Student: What is the target?

Tutor: It is the Streptococcus copper chaperone CopZ, or a domain of it. The site spans helices and a neighboring acidic loop, with basic residues and histidines also on offer.

Student: The target sequence is: MKQTLKLKNLSCQNCVKHVTNHLLDLDGVEEVKIQLEEQLAEVATSVAYDLERYQEVLEDTIYEVEELV

The starting binder, an antibody Fv, is: VH: EVQLVQSGAEVKKPGESLKISCKGSGYVFTHYYIGWVRQMPGKGLEWMGLIDADNSGTEYSPSFQGQVTISADKSITTAYLQWSSLKASDTAMYYCARTTKSRSRIMSSWGQGTLVTVSS VL: DIVMTQTPLSSPVTLGQPASISCRSSQSLLDSRDDYLVSWLQQRPGQPPRLLIYEAEYQKSGVPDRFSGSGAGTDFTLKISRVEAEDVGVYYCMQNLQLPFTFGGGTKVEIK

A model of the two together, with the target as the first chain:
């Protein structure tokens, strides 16, 4: 399945790699595609996660998950 | 707010048992490991091991394997570090640290420490 | 076990001046996603360790911008761009690549 996240504070391509690697650490997440200008992440996953779980995976970073679209 | 609150300081004699605690709050306890770190007086940090707060699976540093027991009770969001028979060389500060279940295994939040003094 | 070697042992610094702390590992700390799994911790006098930098270069949220991490392979550096009085303490690197996790020996930063 695919889930789409609205993100905040992504400013560069290094940020894209950083967020991608953290999201891939969630069990069942297989692919992450980030649209930097839109601040969106498309997450291909076999396990659906809620907003709070995505926020948790990025809590130590400067990046935020605003909503699950 | 993420908090790890450890049990109070202990003064013990060699041969006595001890179990110290680390209570987590402000986060989902079962989503993380809890790691334990020793700091002997005036010395650096030593990683002792960790526990999966969800299933109680443990990993120990070879230096501490068989010397201590790490356990957790997820119903009260608490991890434990336990000795069956203390030695004077166990005198140290002991920290718990919340460790992410990611490849990076980041020790993101730390308890205040529990001072254990073992003397005759 | 991966050995982490930290230098200097002590770094006396004038307030407002930079400090630089080095950490060398006995093997590459690069993981499968091209991240270097090195953390930097600060321990102020009488306090528990505090995470400053993870994955060699990223600040934990809430850490002042004056702390920065860099490095690759086996050589890693923590820099404090302008040392403040509250930065006094012992700094540790640690590797998070493989168990058992291991720490550098620590670097004491103090005001001269």
């Amino acid at each position: 399945m695919k889930q789409t996240l609205k993100l905040k504070n992504l400013s560069c391509q290094n940020c894209v790699k950083h967020v991608t690697n953290h999201l891939l650490d969630l069990d069942g997440v297989e692919e992450v595609k980030i649209q930097l200008e839109e601040q969106l992440a498309e997450v291909a996953t076999s396990v659906a996660y809620d907003l709070e779980r995505y926020q948790e995976v990025l809590e130590d970073t400067i990046y935020e998950v605003e909503e699950l679209v | 707010e993420v908090q790890l609150v450890q049990s109070g300081a202990e003064v013990k004699k060699p041969g006595e048992s001890l179990k110290i605690s680390c209570k987590g709050s402000g986060y989902v306890f079962t989503h993380y490991y809890i790691g334990w770190v020793r700091q002997m007086p005036g010395k650096g940090l030593e990683w002792m091991g960790l526990i999966d707060a969800d299933n109680s699976g443990t990993e120990y540093s070879p230096s501490f394997q068989g010397q201590v027991t790490i356990s957790a009770d997820k119903s009260i969001t608490t991890a434990y570090l336990q000795w069956s028979s203390l030695k004077a060389s166990d005198t140290a500060m002991y920290y718990c640290a919340r460790t992410t279940k990611s490849r990076s295994r980041i020790m993101s939040s730390w308890g205040q420490g529990t001072l254990v003094t073992v003397s005759s | 076990d991966i050995v982490m070697t930290q230098t200097p042992l002590s770094s006396p610094v004038t307030l407002g001046q930079p400090a630089s702390i080095s950490c060398r590992s006995s093997q590459s700390l690069l993981d499968s996603r091209d991240d270097y799994l090195v953390s930097w911790l600060q321990q102020r006098p009488g306090q528990p360790p505090r995470l400053l930098i993870y994955e060699a270069e990223y600040q934990k949220s809430g850490v002042p911008d004056r702390f920065s991490g860099s490095g690759a392979g086996t050589d890693f550096t923590l820099k404090i761009s302008r040392v403040e009085a509250e930065d006094v303490g012992v700094y540790y690197c640690m590797q998070n690549l493989q168990l058992p996790f291991t720490f550098g020996g620590g670097t004491k930063v103090e005001i001269k």

How should I read the comparisons?

Tutor: All structures and binding effects here are computational predictions, with no experimental measurements behind them. Each mutant is made from the best design so far and compared with it, and changes carry forward only when I say so. Numbering runs sequentially along each chain. Binder residues are marked heavy or light.

Student: Heavy Y32, in CDR-H1, rests against target E56 and hydrogen-bonds to E59. What does Y32F do?

Tutor: It is computed to be favorable and is kept. The ring still lies against target E56, while the bond to E59 goes with the hydroxyl. Perhaps that bond does not repay the cost of stripping water from the polar groups.

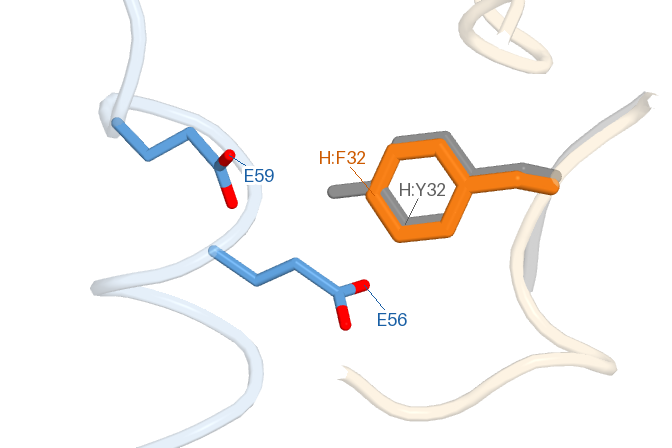
Heavy Y32F near target E56 and E59, with the old side chain gray, the new one orange and target residues blue. In every panel, a dashed line is a polar contact in that particular model; the text follows the consensus of the predictions, so the two can differ.

Student: Next door, heavy H31 touches target R53 and E56, with a hydrogen bond to E56. What about H31N?

Tutor: That change is computed to be unfavorable. Asparagine makes the same kinds of contact, so these do not explain the result. The larger histidine ring may simply fit better.

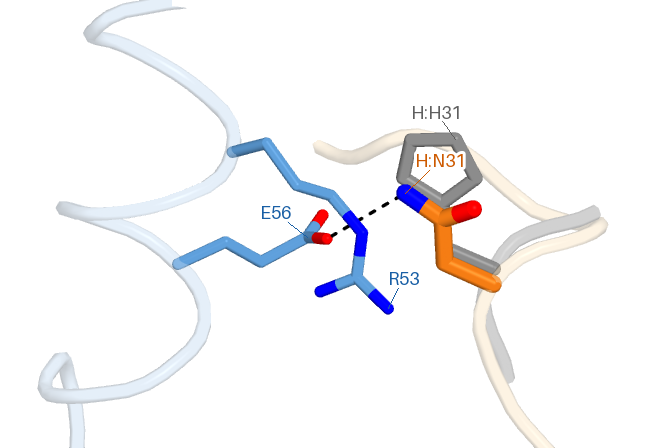
Heavy H31N beside target R53 and E56.

Student: Heavy R98, in CDR-H3, forms a salt bridge with target E59. How does R98S fare?

Tutor: It is computed to be strongly unfavorable. The serine cannot be placed with confidence, but it is short and neutral, so loss of the charge pair is the likely cause.

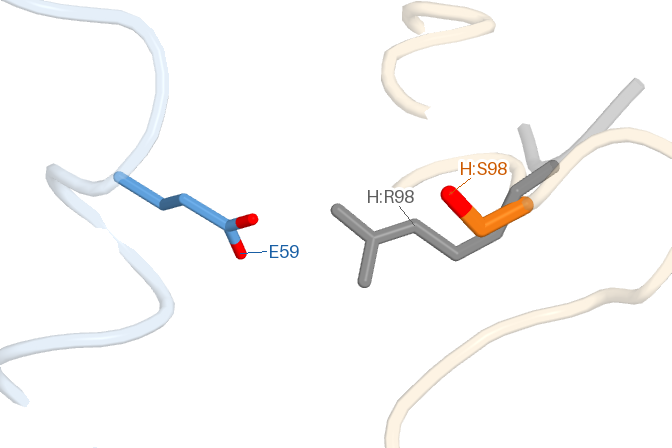
Heavy R98S with target E59.

Student: Light Y58, in CDR-L2, lies against target H18. What happens with Y58R?

Tutor: The effect is computed to be unfavorable. Arginine keeps touching target H18 and adds hydrogen bonds to it and N14. An aromatic ring may suit the histidine better than a flexible, charged chain, despite those extra bonds.

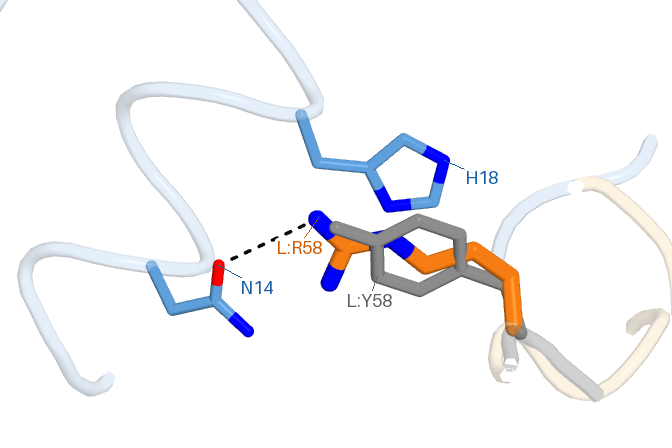
Light Y58R near target N14 and H18.

Student: Light S61 shares a backbone-to-backbone hydrogen bond with target D60. And S61K?

Tutor: This one is computed to be favorable, and it joins heavy F32 in the best design so far. Lysine keeps the backbone bond and reaches target T61, although light Y54 loses its contact with target D60 and light K60 its salt bridge there. The added packing and a positive charge near the acidic loop plausibly outweigh those losses.

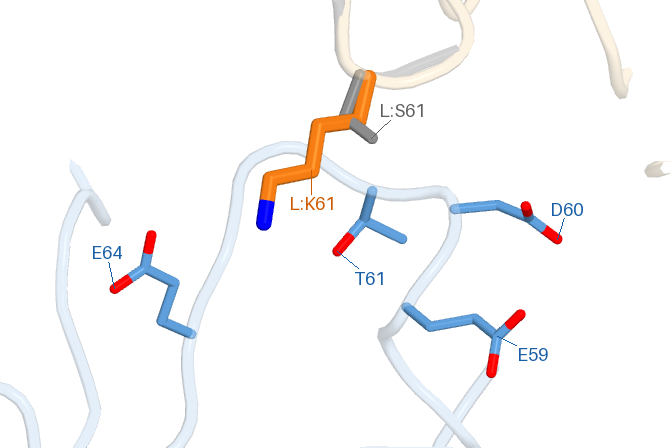
Light S61K with target E59, D60, T61 and E64.

Student: Light E57 has no stable target contact, while light Y58 touches target H18. What if E57Y and Y58D come together?

Tutor: Together they are computed to be unfavorable. Light Y57 finds no lasting partner, and light D58 touches and hydrogen-bonds to target H18. Among other shifts, light Y54 loses its hold on that histidine. Removing the ring at light 58 may again matter, but the pair does not separate the causes.

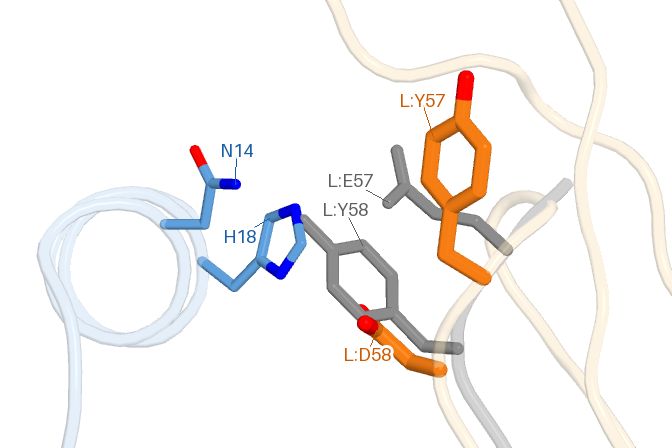
Light E57Y and Y58D near target N14 and H18.

Student: Heavy F32 sits against target E56. Light D35, in CDR-L1, makes a salt bridge to target K17 and a hydrogen bond to N21. How about heavy F32N with light D35Q?

Tutor: That mutant is computed to be unfavorable. Heavy N32 has no persistent contact, light Q35 only grazes target K17 and N21, and light R33 loses its backbone's bond to target N21. Lost ring packing, lost charge pairing or both could be responsible.

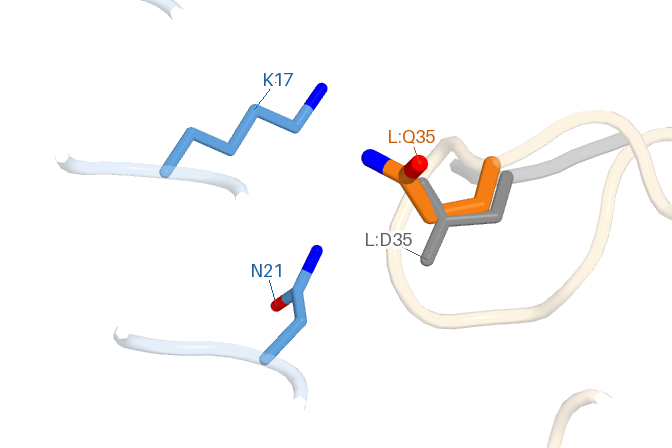
Light D35Q beside target K17 and N21.

Student: Light K61 bonds to the backbone of target D60 and touches target T61. What does K61T give?

Tutor: Threonine is computed to be unfavorable. It keeps the backbone bond and leans on target D60 instead of T61, while light K60 regains its salt bridge. Lysine's reach or charge seems to be worth more than that bridge.

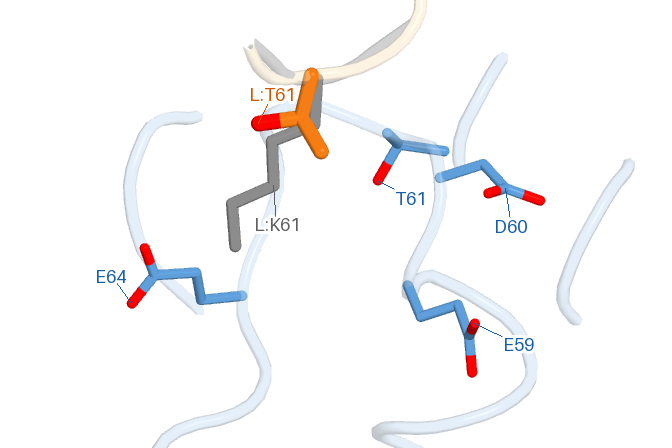
Light K61T with target E59, D60, T61 and E64.

Student: Light E57 lacks a regular partner on the target. What about E57S alone?

Tutor: It is computed to be roughly neutral and is not kept. Serine also makes no sustained contact, which suggests this side chain contributes little to the interface.

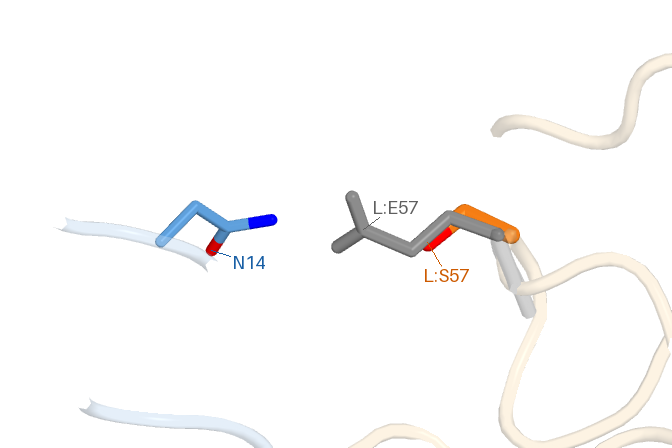
Light E57S near target N14.

Student: Suppose heavy R98, the salt-bridge partner of target E59, takes the change R98N?

Tutor: The result is computed to be very unfavorable. Asparagine does not engage the target steadily, and new contacts to target D60 from heavy S108, light Y54 and light K60 fail to compensate. Both replacements point to a need for a long, positive side chain here.

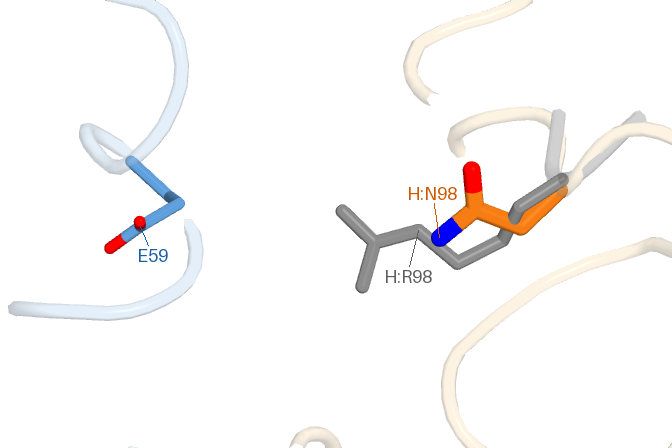
Heavy R98N with target E59.

Student: In the best design so far, heavy H31 touches and hydrogen-bonds to both target R53 and E56. How does H31E compare?

Tutor: It is computed to be unfavorable by a large margin. Glutamate forms a salt bridge with target R53 but gives up E56, and light R33 loses hydrogen bonds elsewhere. Histidine can serve both oppositely charged neighbors, whereas a carboxylate probably repels the acidic one.

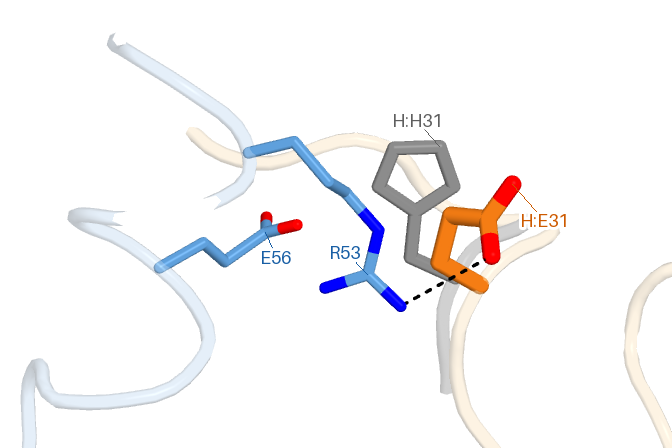
Heavy H31E beside target R53 and E56.

Student: Light Q59 just brushes target D60. What comes of Q59R?

Tutor: The computed effect is about nil, so glutamine stays. Arginine also only skims target D60, though light Y54 gains a contact there. Apparently, merely putting a positive charge near the acidic loop is not enough.

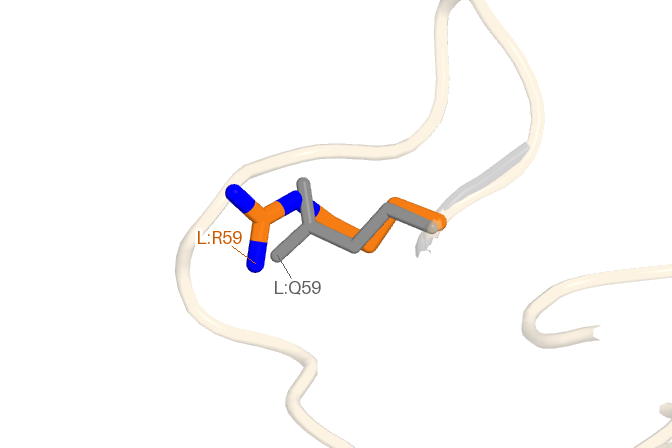
Light Q59R, with no target residue close enough to be drawn.

Student: Light R33 lies against target N21 and L24, hydrogen-bonds to both, and forms a salt bridge with D25. Light K61 contacts target D60 and T61. What about light R33K plus K61G?

Tutor: The pair is computed to be strongly unfavorable. Light K33 has only glancing contacts and no bridge to target D25. Glycine keeps the backbone bond to target D60 but loses T61. Lysine probably cannot reproduce the network of arginine's branched tip, though either change could account for much of the loss.

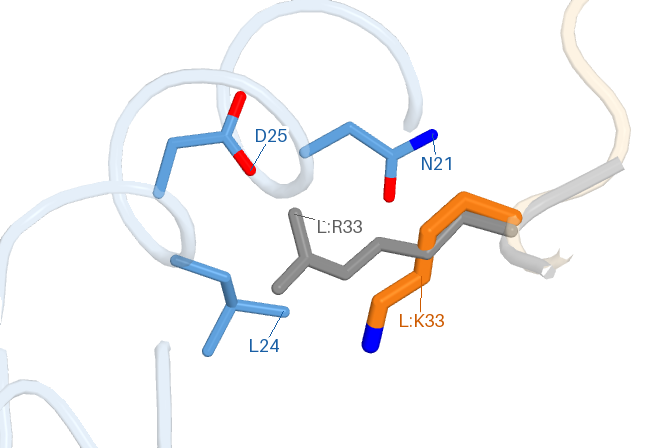
Light R33K with target N21, L24 and D25.

Student: Heavy I106, in CDR-H3, scarcely reaches target H22 and D60, and light E55 hydrogen-bonds to target H22. What about heavy I106Y plus light E55N?

Tutor: This combination is computed to be favorable, and both changes carry forward. Heavy Y106 presses against target D60 and hydrogen-bonds to it. Light N55 has no stable contact, but light Y54 shifts its packing from target H18 to H22 and bonds there, and the backbone of heavy R103 bonds to target D25. Tyrosine may fill a gap, although this mutant alone cannot assign the credit.

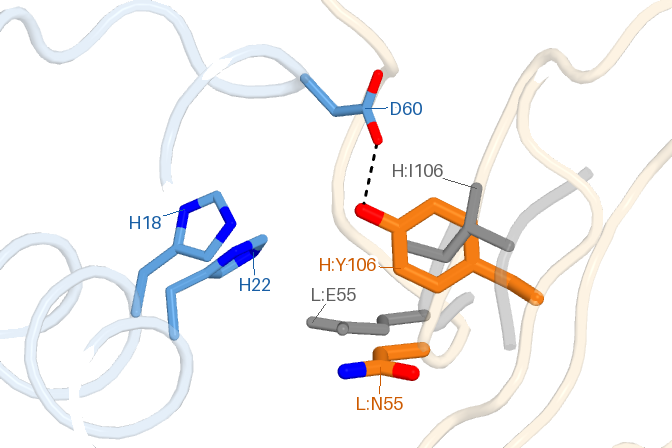
Heavy I106Y and light E55N near target H18, H22 and D60.

Student: With heavy Y106 bonded to target D60, what does reverting it alone, Y106I, do?

Tutor: The reversion is computed to be unfavorable. Isoleucine makes no lasting contact, and the hydrogen bonds from heavy R103 to target D25 and heavy H31 to target R53 disappear. Since light N55 remains, this isolates a predicted benefit of the tyrosine in this background.

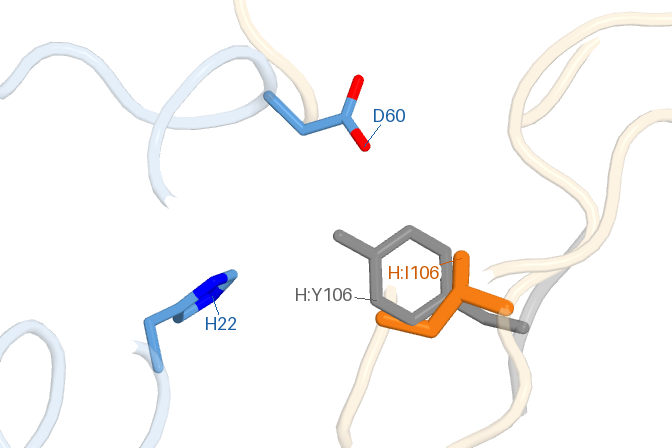
Heavy Y106I with target H22 and D60.

Student: And heavy Y106L, at that same contact with target D60?

Tutor: Leucine, too, is computed to be unfavorable. It hardly meets target D60, light K61 stops packing there, and the heavy R103 backbone bond is again lost. Aliphatic bulk seems a poor substitute for tyrosine's reach and hydroxyl.

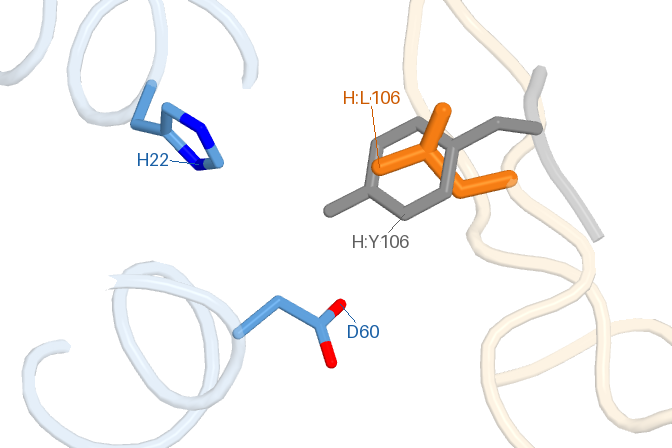
Heavy Y106L with target H22 and D60.

Student: Heavy H31 bonds to target R53 and E56, and heavy S102 rests on target D25. How do H31Y and S102G fare together?

Tutor: They are computed to be unfavorable. Heavy Y31 touches both partners without hydrogen-bonding to either, and heavy G102 only grazes target D25. Either the missing bonds or the reduced packing could explain it.

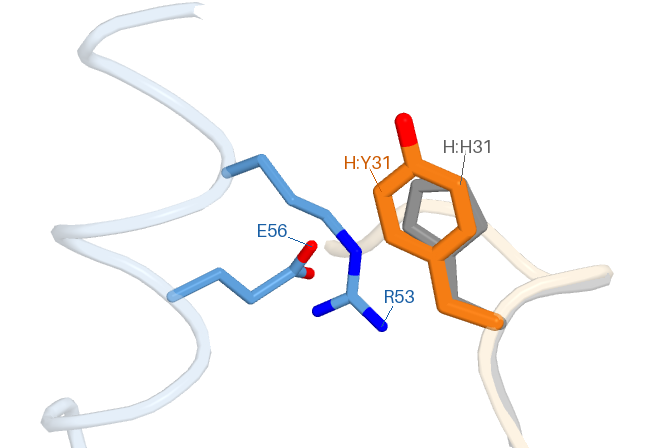
Heavy H31Y beside target R53 and E56.

Student: Light N55 has no settled contact, while light K61 now lies against target D60 and T61 and retains its backbone bond. What happens with light N55E and K61S?

Tutor: Restoring these starting residues is computed to be unfavorable. Light E55 merely brushes target H18 and H22, and light S61 keeps only the backbone bond. Hydrogen bonds from light Y54 to target H22 and heavy R103 to target D25 are lost. This fits the earlier preference for lysine, but leaves the value of light N55 itself unresolved.

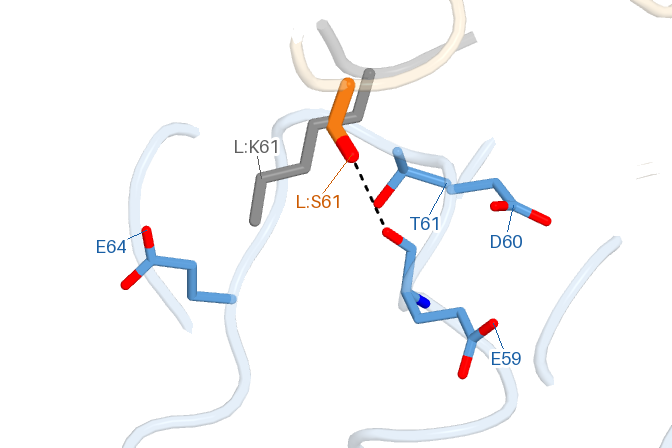
Light K61S with target E59, D60, T61 and E64.

Student: Which design is best overall?

Tutor: The one carrying heavy Y32F and I106Y with light E55N and S61K. Its predicted binding is far more favorable than the starting design's, and its interface is modelled with confidence.

Its sequence is: VH: EVQLVQSGAEVKKPGESLKISCKGSGYVFTHFYIGWVRQMPGKGLEWMGLIDADNSGTEYSPSFQGQVTISADKSITTAYLQWSSLKASDTAMYYCARTTKSRSRYMSSWGQGTLVTVSS VL: DIVMTQTPLSSPVTLGQPASISCRSSQSLLDSRDDYLVSWLQQRPGQPPRLLIYNAEYQKKGVPDRFSGSGAGTDFTLKISRVEAEDVGVYYCMQNLQLPFTFGGGTKVEIK

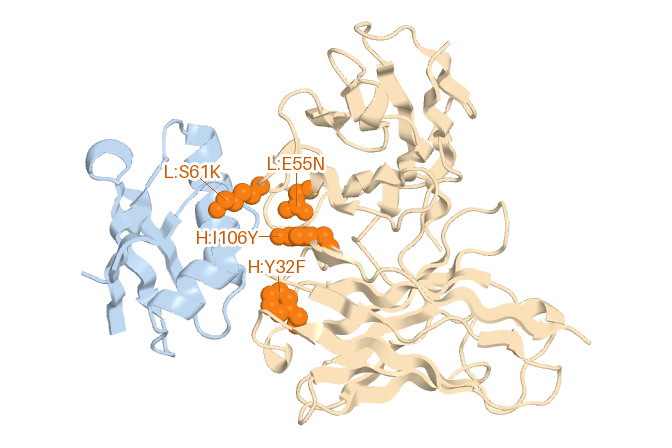
The whole final complex, with the target pale blue, the binder pale orange and side chains that differ from the start as orange spheres.

Student: So what does this target want from a binder?

Tutor: Along the acidic stretch, the predictions favor side chains long enough to reach specific partners: arginine at heavy 98 for target E59, tyrosine at heavy 106 for target D60, and lysine at light 61 against target D60 and T61. Nearby they favor histidine at heavy 31, bonding to both target R53 and E56, and phenylalanine at heavy 32 against target E56.

Across the site, they favor tyrosine at light 58 against target H18. The preferred design also keeps light R33 on target N21, L24 and D25, and acidic light D35 on target K17, though the evidence for those two comes only from paired changes.

The predictions argue most strongly against a short, neutral residue at heavy 98 or an acid at heavy 31. They also disfavor aliphatic residues at heavy 106, small ones at light 61, and trading the light 58 ring for a charge, even when that adds hydrogen bonds. The single changes at light 57 and 59, at the fringe of the interface, offer little either way.